Side-chain replacements in a minibinder against a Purpureocillium velvet domain protein

The surface that the binder covers on its target, a velvet domain-containing protein from Purpureocillium, is a stretch of β-strands with exposed aromatic side chains, bordered by loops and charged residues. The 63-residue minibinder meets it with its first and fourth helices. Every structure and outcome described here is computed, and no binding has been measured.

Target sequence: MLVRASYMAADCDTRRSFTHPEAHHQHQLHEPLVTTTATSSTTTINTVNNTNNDDNNNTRSTMPDFQIGVQPPKKVQAGAYLYPPVVAKHSVRHSQSTGDVDYFATAVLLDRRGAVVDGYLEGTKAASRYEVAASGSSGSKAASSSFVFPFADLSIAHAGTFTIRIDVYQFLPGDYAGAELVAQLSTRTVSVVAGETATESPSSDERSLMRKARDAGLPLLPA

Starting binder: MSLEEFYSILKAFESKLSEEELKEFEEITGKVSNLEEFKEKVKGSKLPYSDGIKTAVDFLEQR

Co-folded model of the target and the binder:
């Protein structure tokens, strides 16, 4: 349950009423700006709302801190492991590094309407953040470091059409303040069917990230 | 992992829990000092299998 986001939608109400009373009249509300994209919550979340087949719908900025680095298959048999595995990626610029914070991510299954589907997603649904090798691009400072949250053993038990939402949380080890939700990332659509499906190949970029993760010792396939 | 880290991770997962789960979770976490004790208490407590508790265990096992 993502706690506060739904309550914050109401927050806009008080202010959205800026409405523009009549003093302005251009009806054409500016509605465009009405935070359709940005949550009305005060939480700063990098949300990727891509439920279409458009693999490149990272709409936000040219500097995404969090993104889906390896997408699940477009089609998979019910009960079969998802391959390619879902892997979220965190790029951290060295000027923003905070060495005391830690992270985890969780995976949640959503239906076509974006509602949580309980009980269908199986496997290890929490992941730590792991550093992967930066390309040896510079002996001095690379502009950023790369980290991954791997979900290597997920499966979906029943047929249907879904997305997987990866929620990323930040916390301070040793601090009892709890965790803060800092990103929500959605995968492309996964069609789950009863029959066998063809094995899908990851893209070259996805294979590169998977190789870096394997070189770091991470389990990207079920044993 | 240190005891301090263990408890901070448990605390971090409270936001993932329902009210009912949270009550049981806090009771158990007050009685344990490591993952093995936590898993034993969960098993003996009749706490229903819930995604929130399993997710916390899954993360702790990766520590």
């Amino acid at each position: 349950m993502l706690v506060r986001a739904s309550y914050m939608a109401a927050d806009c109400d008080t202010r959205r009423s800026f409405t523009h009373p009549e003093a302005h009249h251009q009806h054409q509300l500016h509605e465009p700006l009405v935070t359709t994209t940005a949550t009305s919550s005060t939480t700063t979340i990098n949300t990727v709302n891509n439920t279409n087949n458009d693999d490149n719908n990272n709409t936000r900025s040219t500097m995404p801190d969090f993104q889906i680095g390896v997408q699940p298959p477009k089609k998979v048999q019910a009960g079969a492991y998802l391959y390619p595995p879902v892997v979220a990626k965190h790029s951290v610029r060295h000027s923003q590094s905070t060495g005391d914070v830690d992270y985890f991510a969780t995976a949640v299954l959503l239906d076509r309407r974006g509602a949580v589907v309980d009980g269908y997603l199986e496997g290890t649904k929490a992941a730590s953040r792991y550093e992967v090798a930066a390309s040896g691009s510079s002996g001095s400072k690379a502009a950023s470091s790369s980290f991954v949250f791997p979900f290597a053993d997920l499966s979906i038990a029943h047929a249907g059409t879904f997305t997987i939402r990866i929620d990323v949380y930040q916390f301070l080890p040793g601090d009892y303040a709890g965790a803060e939700l800092v990103a929500q990332l959605s995968t492309r659509t996964v069609s789950v069917v009863a029959g066998e499906t063809a094995t899908e190949s990851p893209s070259s970029d996805e294979r590169s990230l998977m190789r870096k993760a394997r070189d770091a010792g991470l389990p990207l396939l079920p044993a | 992992m240190s005891l301090e880290e263990f408890y901070s991770i448990l605390k971090a997962f409270e936001s993932k829990l329902s009210e009912e789960e949270l009550k049981e979770f806090e009771e158990i976490t007050g009685k344990v000092s490591n993952l093995e004790e936590f898993k034993e208490k969960v098993k003996g407590s009749k706490l229903p299998y819930s995604d929130g508790i399993k997710t916390a265990v899954d993360f702790l096992e990766q520590r």

Each mutant is made from, and compared with, the incumbent, the best design so far. Replaced residues always belong to the binder, and the partners they touch to the target.

The first mutant is Lys16Asn+Asp51Glu. Lys16, in helix 1, hydrogen-bonds to target Thr106 and lies against Tyr169; Asp51, in helix 4, forms a salt bridge with Lys125 near the like-charged Asp118. This sequence is predicted to bind much more loosely. No reliable complex emerges, though the shorter asparagine may fall short of lysine's partners.

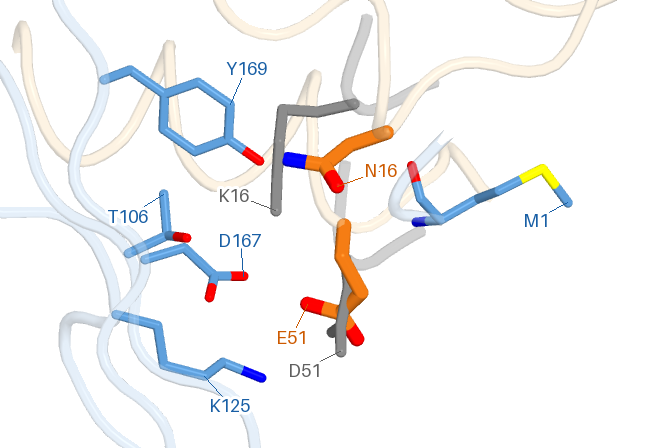
Lys16Asn+Asp51Glu near target Thr106, Lys125 and Tyr169, with old side chains gray, new ones orange and target residues blue. Each close-up shows one of several predicted models, with close polar atoms joined by dashes; the text goes by what most predictions agree on, which may be fewer bonds.

Glu4Ala+Ser15His+Asp51Glu combines the same glutamate with replacements of Glu4, which rests on target Gly174, and Ser15, which grazes Tyr169. It would seem that these leave predicted affinity lower. The binder's placement is uncertain, so no contact can be blamed.

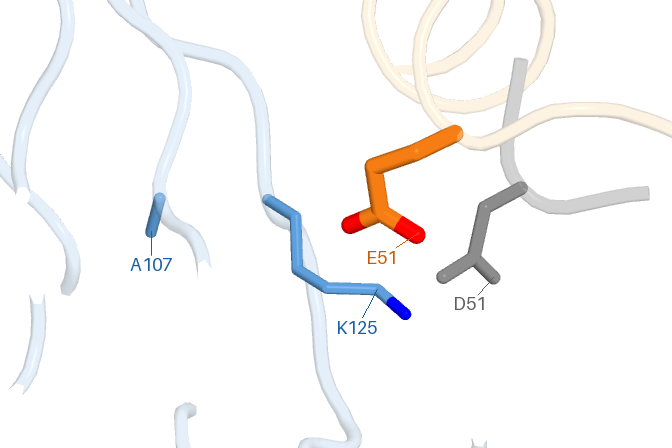
Asp51Glu beside target Ala107 and Lys125.

Tyr7Phe+Asp51Glu removes the hydroxyl from a ring lying against target Tyr176 and again lengthens Lys125's partner. The pair compromises predicted affinity and yields no dependable pose. Suspicion falls on the recurring Glu51, though it has not been isolated.

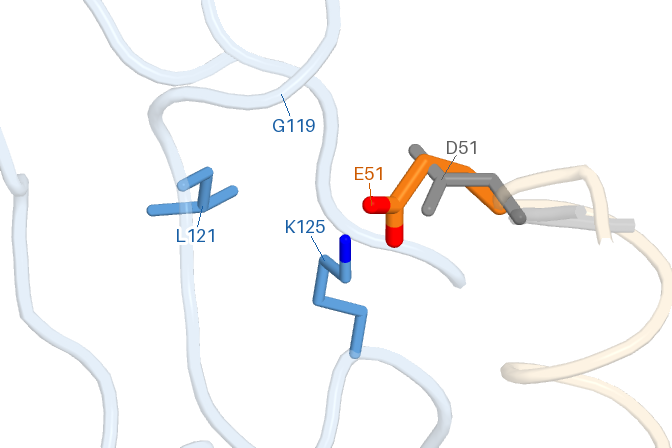
Asp51Glu with target Gly119, Leu121 and Lys125.

Glu4Arg+Asp51Leu+Asp58Tyr removes three acids, which touch target Gly174, Lys125 and Thr124 respectively. In this variant, the binder's modelled hold is far weaker. The complex is poorly defined; leucine cannot keep the salt bridge, which may contribute.

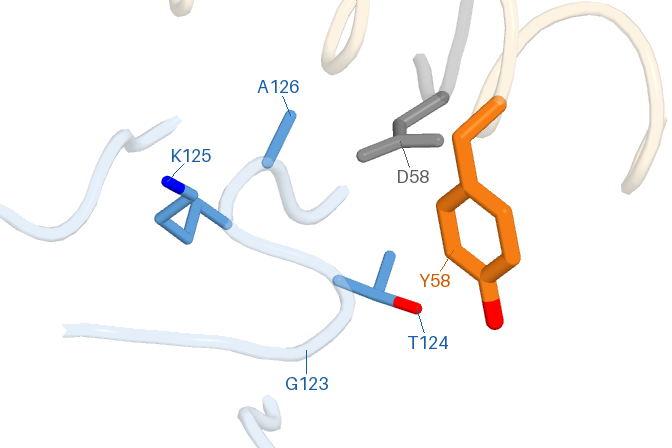
Asp58Tyr beside target Thr124, Lys125 and Ala126.

Glu4Asn+Tyr7Met+Phe13Leu+Asp58Glu alters the contacts with target Gly174, Tyr176, Phe104 and Thr124, in that order. Predicted recognition is much poorer, with no credible docking. Losing two rings that face target aromatics is one possible cause.

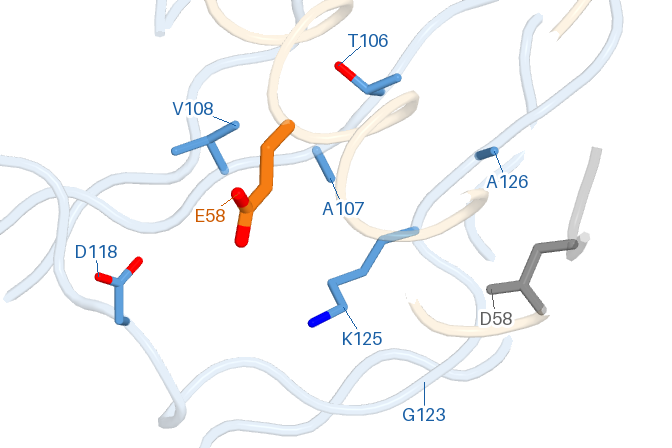
Asp58Glu among target Thr106, Val108, Lys125 and Ala126.

Glu4Ala+Tyr7Phe trims two residues facing the target loop at Gly174 and Tyr176. This sequence is predicted to bind more tightly and becomes the incumbent. The binder shifts: Ala4 nestles against Gly174, Asp175 and Tyr176, Phe7 only brushes Tyr176, and binder Glu5 and Ser8 reach Phe171, while helix 4 gives up some contacts. A small, uncharged residue plausibly lets the loop come closer, although the two replacements cannot be separated.

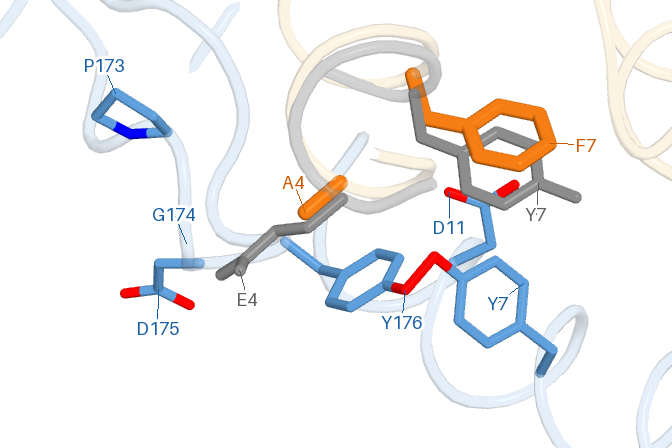
Glu4Ala+Tyr7Phe at target Pro173, Gly174, Asp175 and Tyr176.

In Leu3Phe+Glu5Ala+Glu26Ser, the original Leu3 touches target Tyr176, Glu5 lies on Phe171 near the like-charged Asp102, and Glu26, in helix 2, has no lasting partner. It would seem that predicted affinity ends up lower. In a shifted pose, Phe3 keeps Tyr176 and Ala5 makes a backbone hydrogen bond with Pro173. Losing the Phe171 contact may outweigh any relief of repulsion.

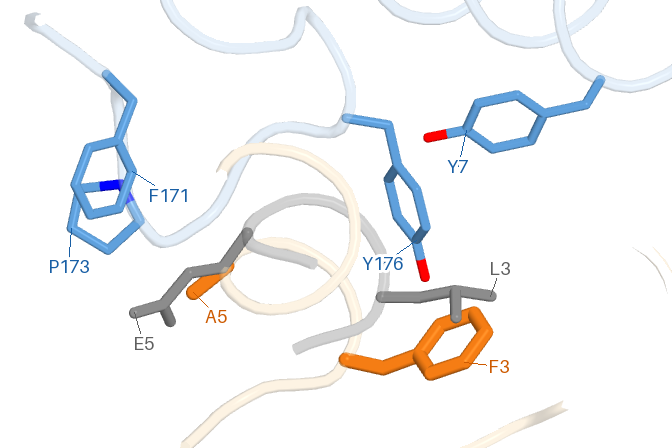
Leu3Phe+Glu5Ala near target Phe171, Pro173 and Tyr176.

Asp51Glu is next made alone, where Asp51 now hydrogen-bonds to the backbone of target Gly119, still near Asp118. The mutation severely compromises predicted affinity, leaving no trustworthy pose. In this background, one extra methylene may spoil a short-range hydrogen bond while retaining the repulsion.

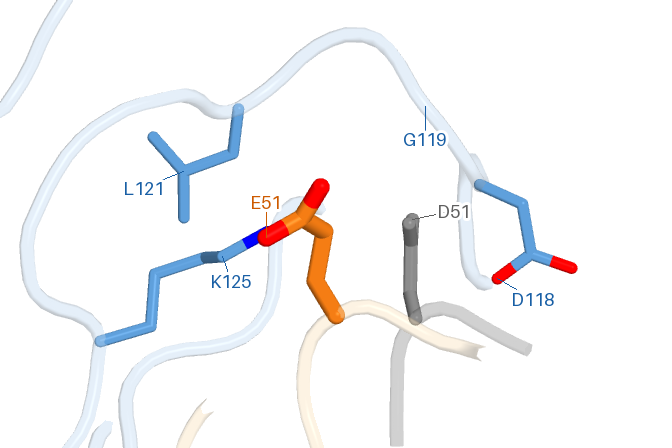
Asp51Glu with target Asp118, Gly119 and Lys125.

Glu5Arg+Lys11Ile+Glu37Tyr reverses the charge near target Asp102, replaces a lysine that hydrogen-bonds to the Arg15 backbone and touches Arg16 and Thr19, and alters a helix 3 residue with no steady partner. The binder's computed hold is far weaker. No settled complex appears, but isoleucine could not reproduce lysine's side-chain hydrogen bond.

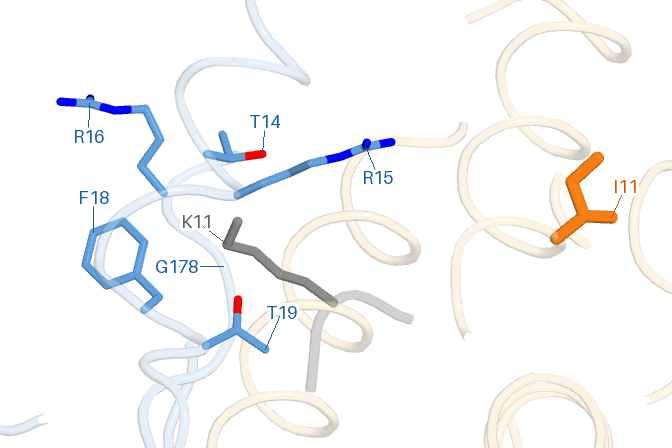
Lys11Ile near target Arg15, Arg16 and Thr19.

Glu5Ile+Ile9Trp+Lys11Asn+Phe59Tyr changes positions 5 and 11 again, along with Ile9, which sits on target Phe104 and Phe171, and Phe59, which covers Phe104 and Ala126 to Ser128. Predicted recognition is much poorer and the pose unresolved. Tryptophan may be too bulky for the space between the target's rings.

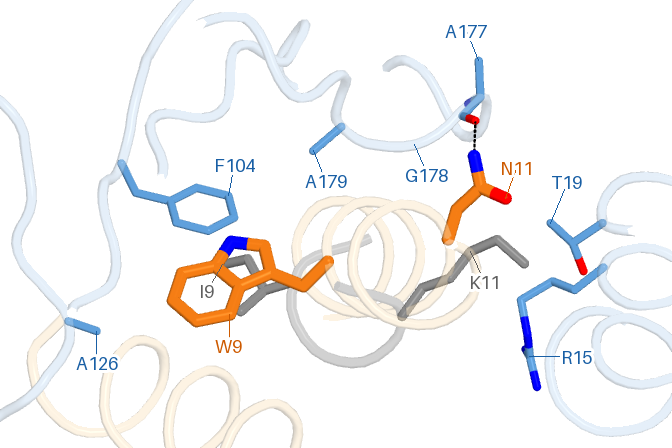
Ile9Trp+Lys11Asn with target Arg15, Thr19, Phe104 and Ala179.

Glu5Val+Asp51Glu+Phe59Gln alters the contacts with target Phe171, Gly119 and the patch around Phe104. This sequence is expected to bind much more loosely and finds no convincing placement. Glutamine seems ill suited to a nonpolar patch, but Asp51Glu alone could account for the result.

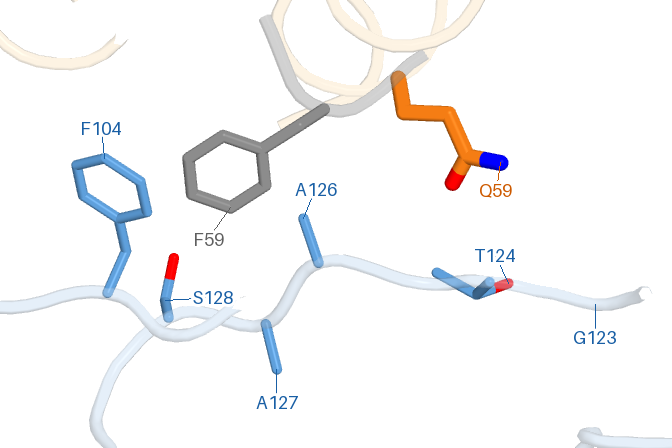
Phe59Gln over target Phe104, Ala126, Ala127 and Ser128.

In Leu3Glu+Glu14Gln+Pro48Gln+Asp51Glu, the original Leu3 meets target Tyr176, Glu14 skims Thr19, Pro48 lies in a loop without a steady partner, and Asp51 bonds to Gly119. It would seem that these leave predicted affinity far higher, and the mutant becomes the incumbent. The pose shifts, with Glu3 both touching and hydrogen-bonding to Tyr176, Glu51 forming a salt bridge with Lys125, and neither glutamine holding a contact. Glu51 evidently depends on its context; removing the nearby proline might reposition it, but no mutant tests this.

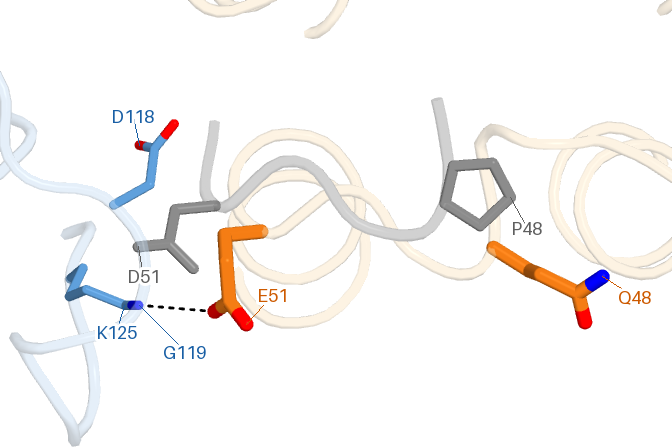
Pro48Gln+Asp51Glu near target Asp118, Gly119 and Lys125.

Glu3Phe+Lys16Val+Thr29Val+Phe59Gln replaces that partner of target Tyr176, a lysine now bonded to Thr106 and Asp167, a helix 2 threonine with no regular contact, and the ring on Phe104. The combination sharply compromises predicted affinity. No pose can be trusted, perhaps because polar bonds and aromatic packing are removed together.

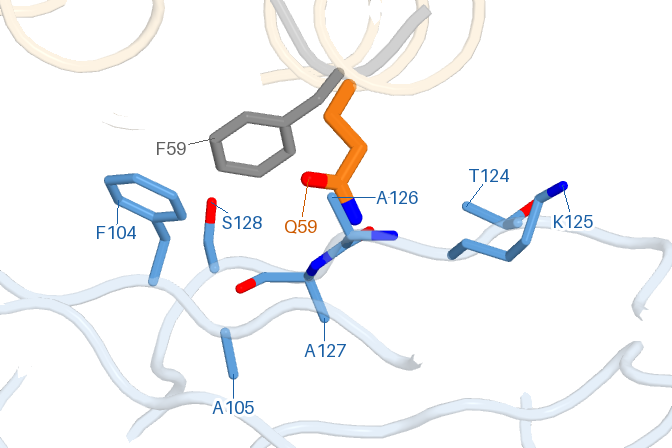
Phe59Gln facing target Phe104 and Ala126 to Ser128.

Ala12Gly removes a methyl group that presses on target Phe104 and Tyr169. The binder's modelled hold is stronger, and this becomes the incumbent. Gly12 only grazes Tyr169 and Ala179, but the binder moves and its Ser15 gains a hydrogen bond to Tyr169. Glycine usually destabilizes a helix, yet here it may let the helix settle more favorably on the strands.

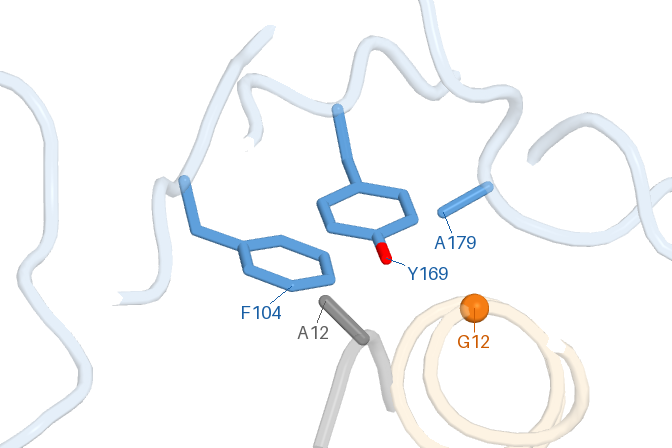
Ala12Gly with target Phe104, Tyr169 and Ala179.

Ser15His+Ser18Thr+Gly52Pro replaces the serine bonded to target Tyr169, plus a loop residue and a helix 4 residue that lack steady partners. Predicted recognition is better, and the mutant takes over as incumbent. In an adjusted pose, His15 keeps the Tyr169 hydrogen bond, lies against Tyr169 and Pro21, and bonds through its backbone to target Ser17. Thr18 brushes Arg15 and Arg16, Pro52 has no stable contact, and binder Lys16 draws near the like-charged Arg165. Histidine's added packing is a likely contributor, though it is not isolated and featured in a weaker mutant earlier.

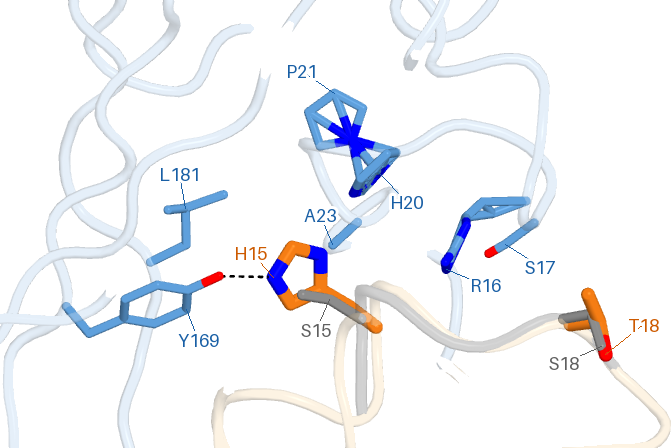
Ser15His+Ser18Thr near target Arg16, Ser17, Pro21 and Tyr169.

Gly12Ala restores the methyl where glycine lightly touches target Tyr169 and Ala179. This sequence is predicted to bind far more loosely. Ala12 again meets Phe104 and Tyr169, but the binder shifts: its Ser8 trades a hydrogen bond to Ala179 for one to Gly178, Ala4 leaves Gly174, and Glu5 loses its backbone bond to Pro173. The methyl appears to act as a wedge under helix 1.

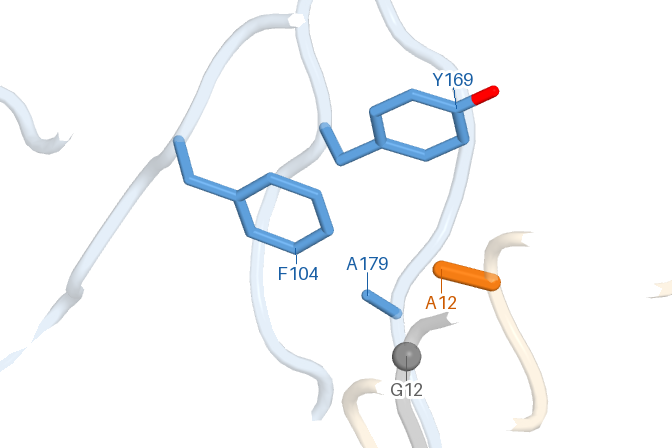
Gly12Ala against target Phe104, Tyr169 and Ala179.

The best design overall is therefore the Ser15His+Ser18Thr+Gly52Pro mutant, which also carries Leu3Glu+Glu4Ala+Tyr7Phe+Ala12Gly+Glu14Gln+Pro48Gln+Asp51Glu. It is predicted to bind far better than the starting binder, with a confidently modelled interface.

Final binder: MSEAEFFSILKGFQHKLTEEELKEFEEITGKVSNLEEFKEKVKGSKLQYSEPIKTAVDFLEQR

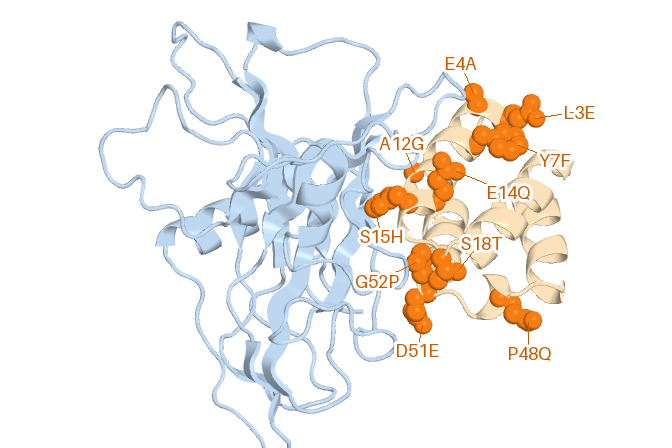
The whole final complex, with the target pale blue, the binder pale orange and side chains that differ from the start as orange spheres.

The predictions favor a binder that lays helix 1 snugly across the target's aromatic strands. Glycine at binder position 12 is the best-supported preference, having been tested alone in both directions. Around it, nonpolar Ile9, Phe13 and Phe59 cover target Phe104, while Ser8 and Ile9 meet Phe171. The target's Tyr176 loop is served by a hydrogen-bonding Glu3, a small Ala4 and an aromatic Phe7, and its Tyr169 by a polar ring at position 15. Complementary charges complete the interface, with binder Lys16 on target Asp167, Glu51 on Lys125 and Arg63 on Asp102.

The predictions disfavor even a methyl at position 12, and Glu51 introduced without its accompanying replacements. With less certainty, since these changes came only in groups, they also discourage bulk at position 9, polar replacements for Phe59, and the loss of Glu5, Lys11 or Lys16.